# Stepwise mutation of a nanobody against a STAS domain-containing protein

The starting design was a 124-residue nanobody (VHH) for which modelling found no settled position on the target, a STAS domain-containing protein from Propionibacteriales. All structures and binding effects described here were computed, and none was measured.

Target sequence: MSEQDRRLWHVTLTVAGDTVEPMLLRGALSRLREERPFIDTVEFTQNSAELQFWDEGAAMLDVASLALRLWSEHRESAGLPNWETVGLEVVEKSVRDTRGGVRSDQLTAPAPHPFHL

Starting nanobody: QVKLEESGGGSVQTGGSLRLTCAASGRTSSNYAMGWFRQAPGKEREFVSGIGSSGDPFGYADSVKGRFTISRDNAKNTVDLQMNSLKPEDTAIYYCAAARSAIGFSAKGGDGYWGQGTQVTVSS

The predicted pose of the binder on its target:
């Protein structure tokens, strides 16, 4: 018998809000990654953060709903700023690989360079 | 329901090796992300390593990187933690855990199933 189908999703979660000192934000994001070891990539500015990770699941909506709660569920434990989710992308690996991994924000005018965690 | 049973714990000297095995049983257990946490005396439980249902590791604690390797055999429904270059600081009860996806893993608990634990003791 073949194993059950498990679809692999790439998730990009974007949060933003009031300006926070970058070193304080770096500390909070480091604690978040310790609490949630699946988080792969973290980029941030003084007023925004972008988290990327892979997750397995049968349904895109299940992956999306868990991702949307990530920031708020860890706000107090990790010391995250009270920011809002302002973007979410969930794309299956096969589709993402076909697109070459290009993200829509790479097509905009020059923006401030993010910090990397 | 998923049931988890750890084995392979024991006592070794510093520099030694142990291999822990977590056997999972229950309907659809091969669809779960699985991994290991540990708890030393007087300390909080900490994440050690995790592996997705596809067999790809999703993380290692900094304190074990390069020394521990997680692997998975879905045909046997087992997850192994190969522990090399053991140190006294690795002394702990090691718990196997399973969750529906990697997002469900949390150092402070979360959704999922836990084993009873297996003792690892590393003497100097």
């Amino acid at each position: 018998m073949s194993e059950q189908d498990r679809r692999l999703w790439h998730v990009t979660l974007t949060v933003a809000g009031d300006t926070v000192e970058p070193m304080l934000l770096r500390g909070a994001l480091s604690r978040l990654r310790e609490e949630r070891p699946f988080i792969d990539t973290v980029e941030f500015t003084q007023n925004s953060a972008e988290l990327q990770f892979w997750d397995e699941g049968a349904a895109m909506l299940d992956v999306a709903s868990l991702a949307l709660r990530l920031w708020s569920e860890h706000r107090e434990s990790a010391g995250l700023p009270n920011w809002e989710t302002v973007g979410l992308e969930v794309v299956e690996k096969s589709v993402r690989d076909t697109r070459g991994g290009v993200r829509s924000d790479q097509l905009t005018a020059p923006a401030p360079h993010p910090f990397h965690l | 329901q998923v049931k988890l049973e750890e084995s392979g714990g024991g006592s070794v000297q510093t520099g030694g090796s142990l291999r822990l095995t977590c056997a999972a049983s229950g309907r659809t257990s091969s669809n779960y992300a699985m991994g290991w946490f540990r708890q030393a005396p007087g300390k909080e439980r900490e994440f050690v390593s995790g592996i997705g249902s596809s067999g790809d590791p999703f993380g290692y604690a900094d304190s074990v990187k390069g020394r521990f390797t997680i692997s998975r055999d879905n045909a046997k429904n087992t997850v192994d933690l190969q522990m090399n270059s053991l140190k006294p600081e690795d002394t702990a009860i090691y718990y196997c855990a399973a969750a529906r996806s990697a997002i469900g893993f949390s150092a402070k608990g979360g959704d999922g199933y836990w084993g009873q634990g297996t003792q690892v003791t590393v003497s100097s």

Residues are numbered sequentially along each chain, not by an antibody numbering scheme. Each step mutated the working design, meaning the best binder up to that point, and was judged against it.

## Step 1. A102→Y

Binder A102 lay in CDR3 and, with the starting pose unresolved, had no assignable partners. The A102→Y mutation boosted predicted affinity for the target and was carried forward.

The complex now took a defined pose. Y102 packed against target L8, F38, W54, D55 and E56, hydrogen-bonded to E56, and bonded through its backbone to D55. The larger side chain probably gave CDR3 an anchor on the target's strands that a methyl group could not provide.

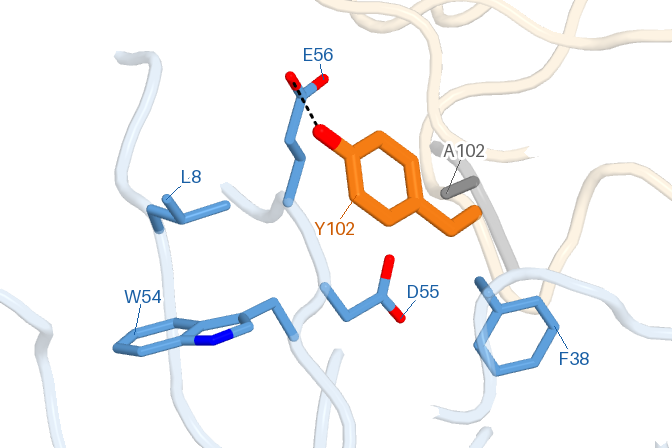
A102→Y with target L8, F38, W54, D55 and E56, showing the old side chain in gray, the new one in orange and target residues in blue. Dashes in these pictures mark polar contacts in a single prediction; only those that persist from model to model count as bonds in the text.

## Step 2. I103→E

Binder I103, in CDR3, rested against target F38, F53, D55, L66 and A67 and made backbone hydrogen bonds to R36 and D55. With I103→E, the modelled hold on the target loosened, and isoleucine was retained.

Glutamate kept these contacts and added a hydrogen bond to the backbone of target A67, but brought its negative charge close to that of D55. Binder N31 also lost its bond to the backbone of target E3, and binder Y102 its bond to target E56. Repulsion, and the cost of burying a carboxylate in a mostly nonpolar pocket, probably outweighed the new bond.

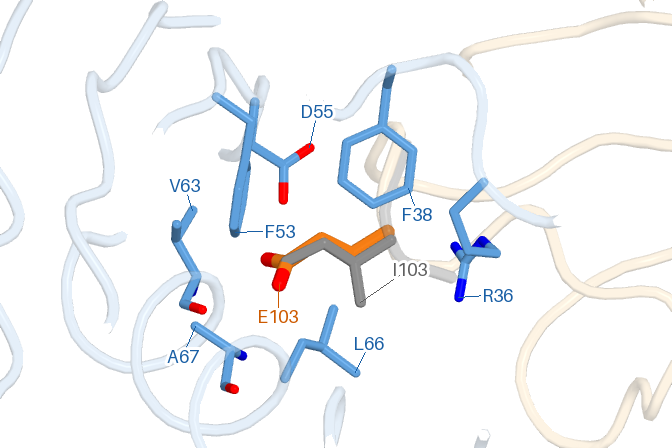
I103→E with target R36, F38, F53, D55, V63, L66 and A67.

## Step 3. S54→A

Binder S54, in CDR2, only grazed target E56. The S54→A variant was predicted to bind about as strongly as the working design and was not adopted.

Alanine made the same marginal contact, suggesting that the serine hydroxyl contributed little. The backbone bond from binder I103 to target D55 disappeared without evident cost.

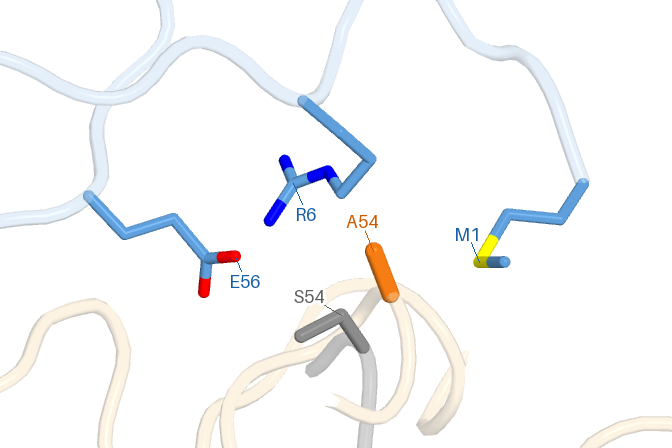
S54→A with target M1, R6 and E56.

## Step 4. A33→K

Binder A33, in CDR1, was in light contact with target E56. The A33→K mutation severely compromised predicted affinity and was discarded.

The variant had no reliable pose, so its contacts could not be examined. Although lysine could in principle pair with the glutamate, there may have been no room here for a long, charged side chain.

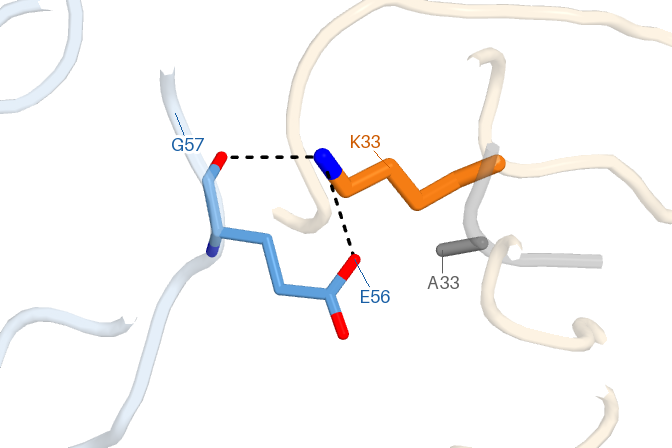
A33→K with target E56 and G57.

## Step 5. N31→T

Binder N31, also in CDR1, lay against target E3 and hydrogen-bonded to its backbone. With N31→T, the computed hold on the target was essentially unchanged, and asparagine stayed.

Threonine made no persistent contact, while neighbouring binder S30 gained a hydrogen bond to target E3. One polar contact with the target's N-terminus may simply have replaced another.

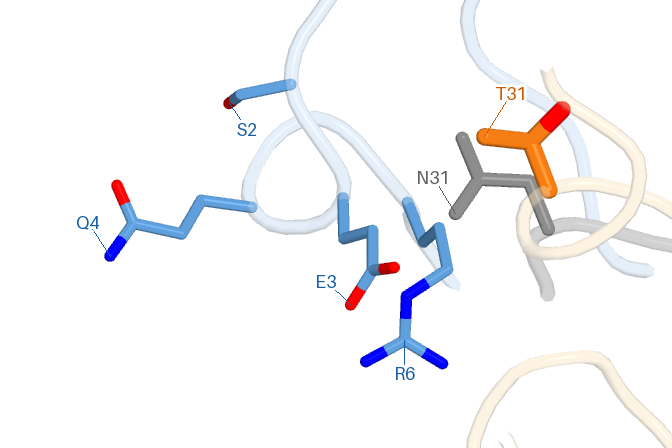
N31→T with target S2, E3, Q4 and R6.

## Step 6. S54→Y

Binder S54 in CDR2 still offered only its slight contact with target E56. The S54→Y variant was predicted to bind more strongly and became the working design.

Tyrosine packed against target R6 and R7 and hydrogen-bonded to the backbone of both. Since serine and alanine had performed alike, the gain probably came from reach: the ring extended to a segment that neither small residue engaged.

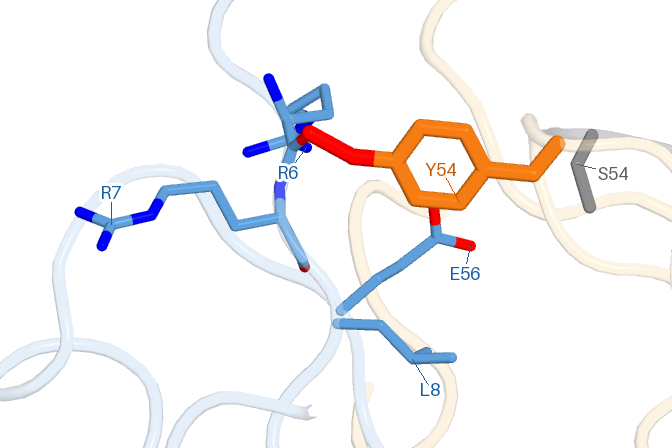
S54→Y with target R6, R7, L8 and E56.

## Step 7. A107→I

Binder A107, in CDR3, had no lasting contact with the target. The A107→I mutation reduced predicted affinity and was set aside.

Isoleucine merely brushed target E35. Binder S106 gained a hydrogen bond to target R36, but binder Y102 lost a backbone bond to that residue, and binder Y54 no longer packed on target R7. In this background, the extra bulk apparently disturbed existing contacts without finding a nonpolar surface of its own.

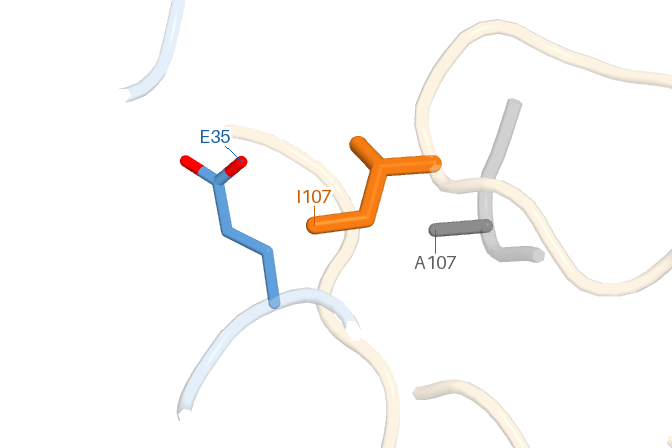
A107→I with target E35.

## Step 8. F58→L

Binder F58, in CDR2, packed against target F38. With F58→L, the modelled hold loosened sharply, and phenylalanine was kept.

Leucine still touched target F38, but binder Y54 lost its packing and hydrogen bond with target R7. The ring may have helped position CDR2, although these contact changes do not fully explain so large a drop.

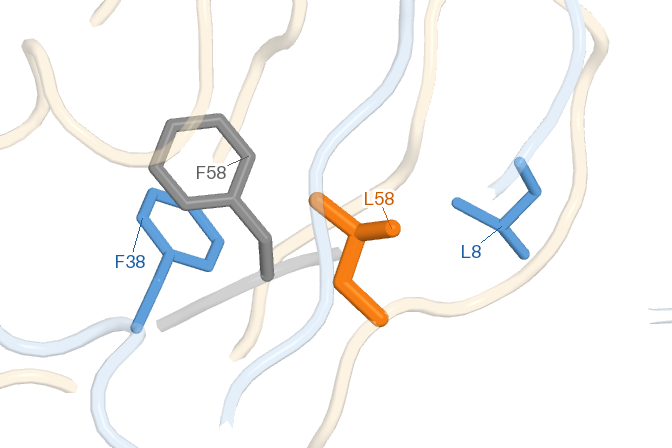
F58→L with target L8 and F38.

## Step 9. S106→F

Binder S106, in CDR3, made only glancing contact with target R36. The S106→F variant was expected to bind more strongly than the working design and replaced it.

Phenylalanine lay across the target loop formed by R36, P37 and F38. Proline, an aromatic ring and the aliphatic stem of arginine all make good partners for a phenyl group. This packing apparently more than compensated for the loss of backbone bonds from binder Y102 and I103 to target R36.

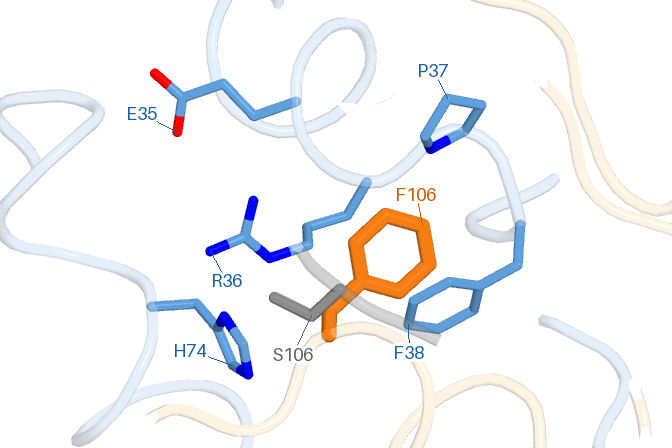
S106→F with target E35, R36, P37, F38 and H74.

## Step 10. I103→L

Binder I103 now contacted target F38, F53, D55, L66, A67 and L70, and its backbone bonded to D55. The I103→L mutation lowered predicted affinity and was not taken up.

Leucine kept the backbone bond and the packing on target F38, L66 and L70, but no longer packed on F53, D55 or A67. Binder F106 lost contact with target P37, and binder R100 came near the like charge of target R6. With the surrounding loop as it then stood, leucine's different branching seemed to fill the pocket less well.

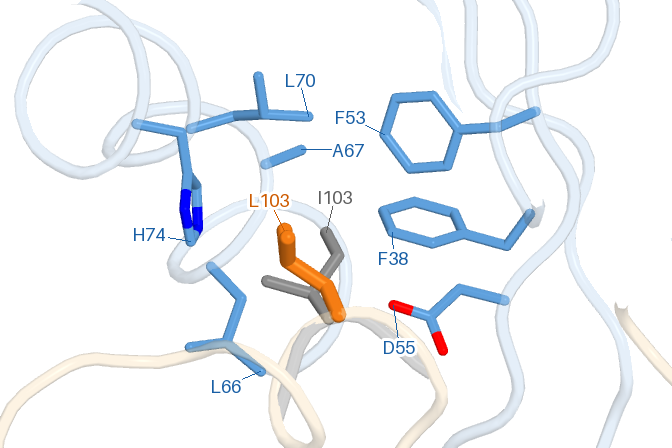
I103→L with target F38, F53, D55, L66, A67, L70 and H74.

## Step 11. F106→A

Binder F106 covered target R36, P37 and F38. With F106→A, the computed hold on the target weakened, and phenylalanine remained.

Alanine made no stable contact, and the return of the backbone bond from binder I103 to target R36 did not make up the difference. Together with step 9, this suggested that the ring's packing was worth more than the hydrogen bonds it displaced.

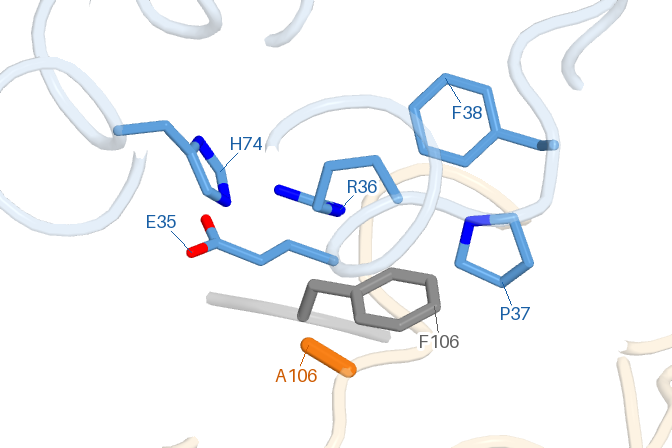
F106→A with target E35, R36, P37, F38 and H74.

## Step 12. S101→K

Binder S101, in CDR3, lightly touched target D55, E56 and L66. The S101→K variant was predicted to bind far less strongly and was dropped.

No dependable pose was obtained. As at binder position 33, nearby acidic residues did not make lysine acceptable. A plausible explanation is that it crowded the approach of binder residues 102 and 103 to the target strand.

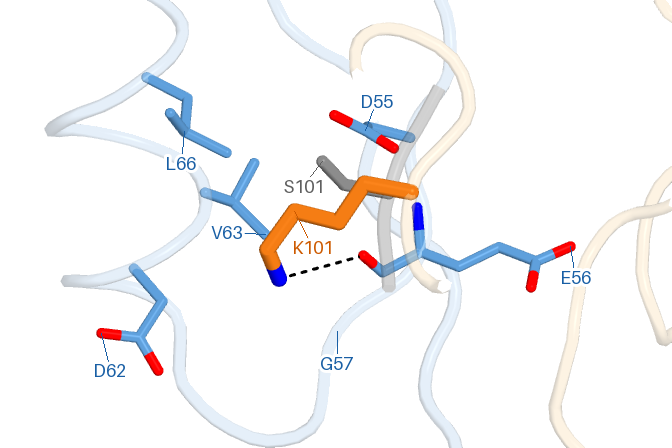
S101→K with target D55, E56, G57, D62, V63 and L66.

## Step 13. G52→R, Y54→L and I103→R

In CDR2, binder G52 skimmed target E56, while binder Y54 by now packed on target R6 and L8 and bonded to the R6 backbone. Binder I103 occupied the pocket beside target D55. Together, G52→R, Y54→L and I103→R greatly compromised predicted affinity, and none was retained.

The variant had no well-defined pose. Crowding at position 52, loss of the tyrosine contacts and burial of a charge at 103 could each have contributed, but their effects could not be separated.

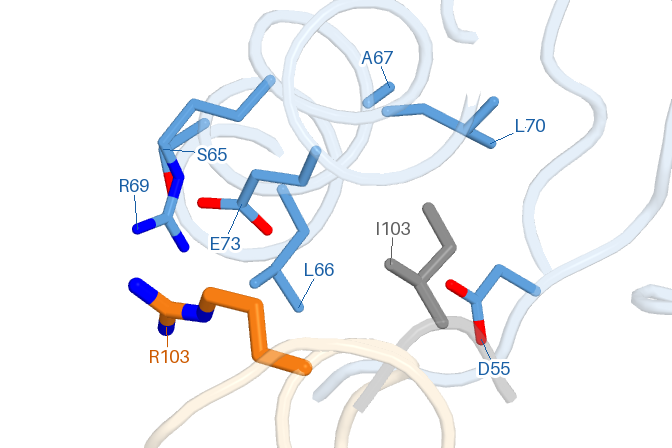
I103→R, with the variant laid onto the earlier design's pose, shown with target D55, S65, L66, A67, R69, L70 and E73.

## Step 14. Y102→I, I103→L and A107→I

These mutations all lay in CDR3. Binder Y102 packed on target F38, W54, D55 and E56, with a hydrogen bond to E56 and a backbone bond to D55. Binder I103 sat in its pocket, and binder A107 had no regular partner. With Y102→I, I103→L and A107→I combined, the modelled hold tightened, and all were carried forward.

Binder I102 kept the packing on target F38 and D55, binder L103 contacted target F38, F53, D55, L66 and A67, and both bonded to D55 through their backbones. Binder I107 now lay against the target helix at L66, R69, L70 and E73. New backbone bonds joined binder F106 to target H74 and binder K108 to target R69 and E73. Packing was lost between binder F58 and target F38, and between binder F106 and target P37.

CDR3 appeared to have resettled against the helix. I103→L and A107→I had each been unfavourable alone, the latter before F106 was present, and Y102→I was not tested separately. The gain could therefore be assigned only to the combination.

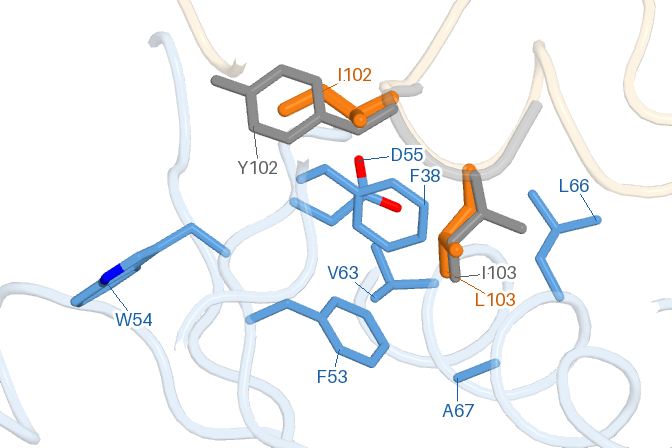
I103→L and Y102→I with target F38, F53, W54, D55, V63, L66 and A67.

## Step 15. T28→R

Binder T28, in CDR1, had no consistent contact with the target. The T28→R variant was predicted to bind about as strongly as the working design and was not adopted.

Arginine packed on target M1, and binder Y54 regained a bond to the backbone of target R7. Contacts near a chain end, which is often mobile, may add little.

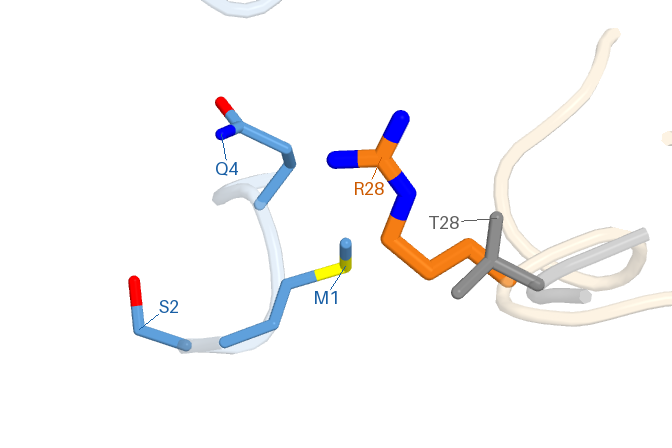
T28→R with target M1, S2 and Q4.

## The final design

The best design was that of step 14, which differed from the start by S54→Y, A102→I, I103→L, S106→F and A107→I. It had a confidently modelled interface and was predicted to bind far better than the starting nanobody.

Final nanobody: QVKLEESGGGSVQTGGSLRLTCAASGRTSSNYAMGWFRQAPGKEREFVSGIGSYGDPFGYADSVKGRFTISRDNAKNTVDLQMNSLKPEDTAIYYCAAARSILGFFIKGGDGYWGQGTQVTVSS

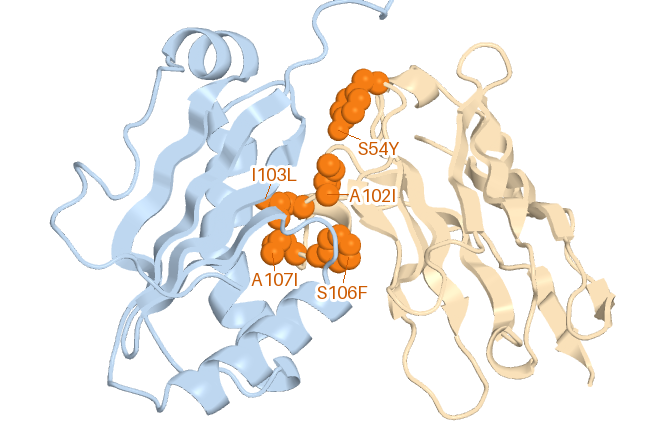
The whole final complex, with the target in pale blue, the binder in pale orange and side chains that differ from the start as orange spheres.

## What the predictions favored against this target

The predictions favored an interface carried by hydrophobic CDR3 side chains, with backbone hydrogen bonds from binder 102 and 103 to target D55. Position 102 accepted tyrosine or, in the final combination, isoleucine against target F38. Position 103 called for a branched aliphatic residue in the pocket lined by target F38, F53, L66 and A67, with the choice of isoleucine or leucine depending on its neighbours. An aromatic ring suited 106, against target R36 and F38. Isoleucine suited 107 when it could reach the helix from target L66 to E73, which the backbone of binder K108 also engaged.

In CDR2, the models favored tyrosine at 54, near target R6 and L8, and phenylalanine over leucine at 58. Binder S53 hydrogen-bonded to target E56, and binder framework residue F47 packed on target P37. Binder D62 remained near the like charge of target E34, a possible weakness that went untested.

The predictions argued against a negative charge at binder 103, a small residue at 106, and lysine in place of the small residues at 33 and 101, despite the acidic target residues nearby. The CDR1 mutations facing the target's N-terminus offered no computed benefit.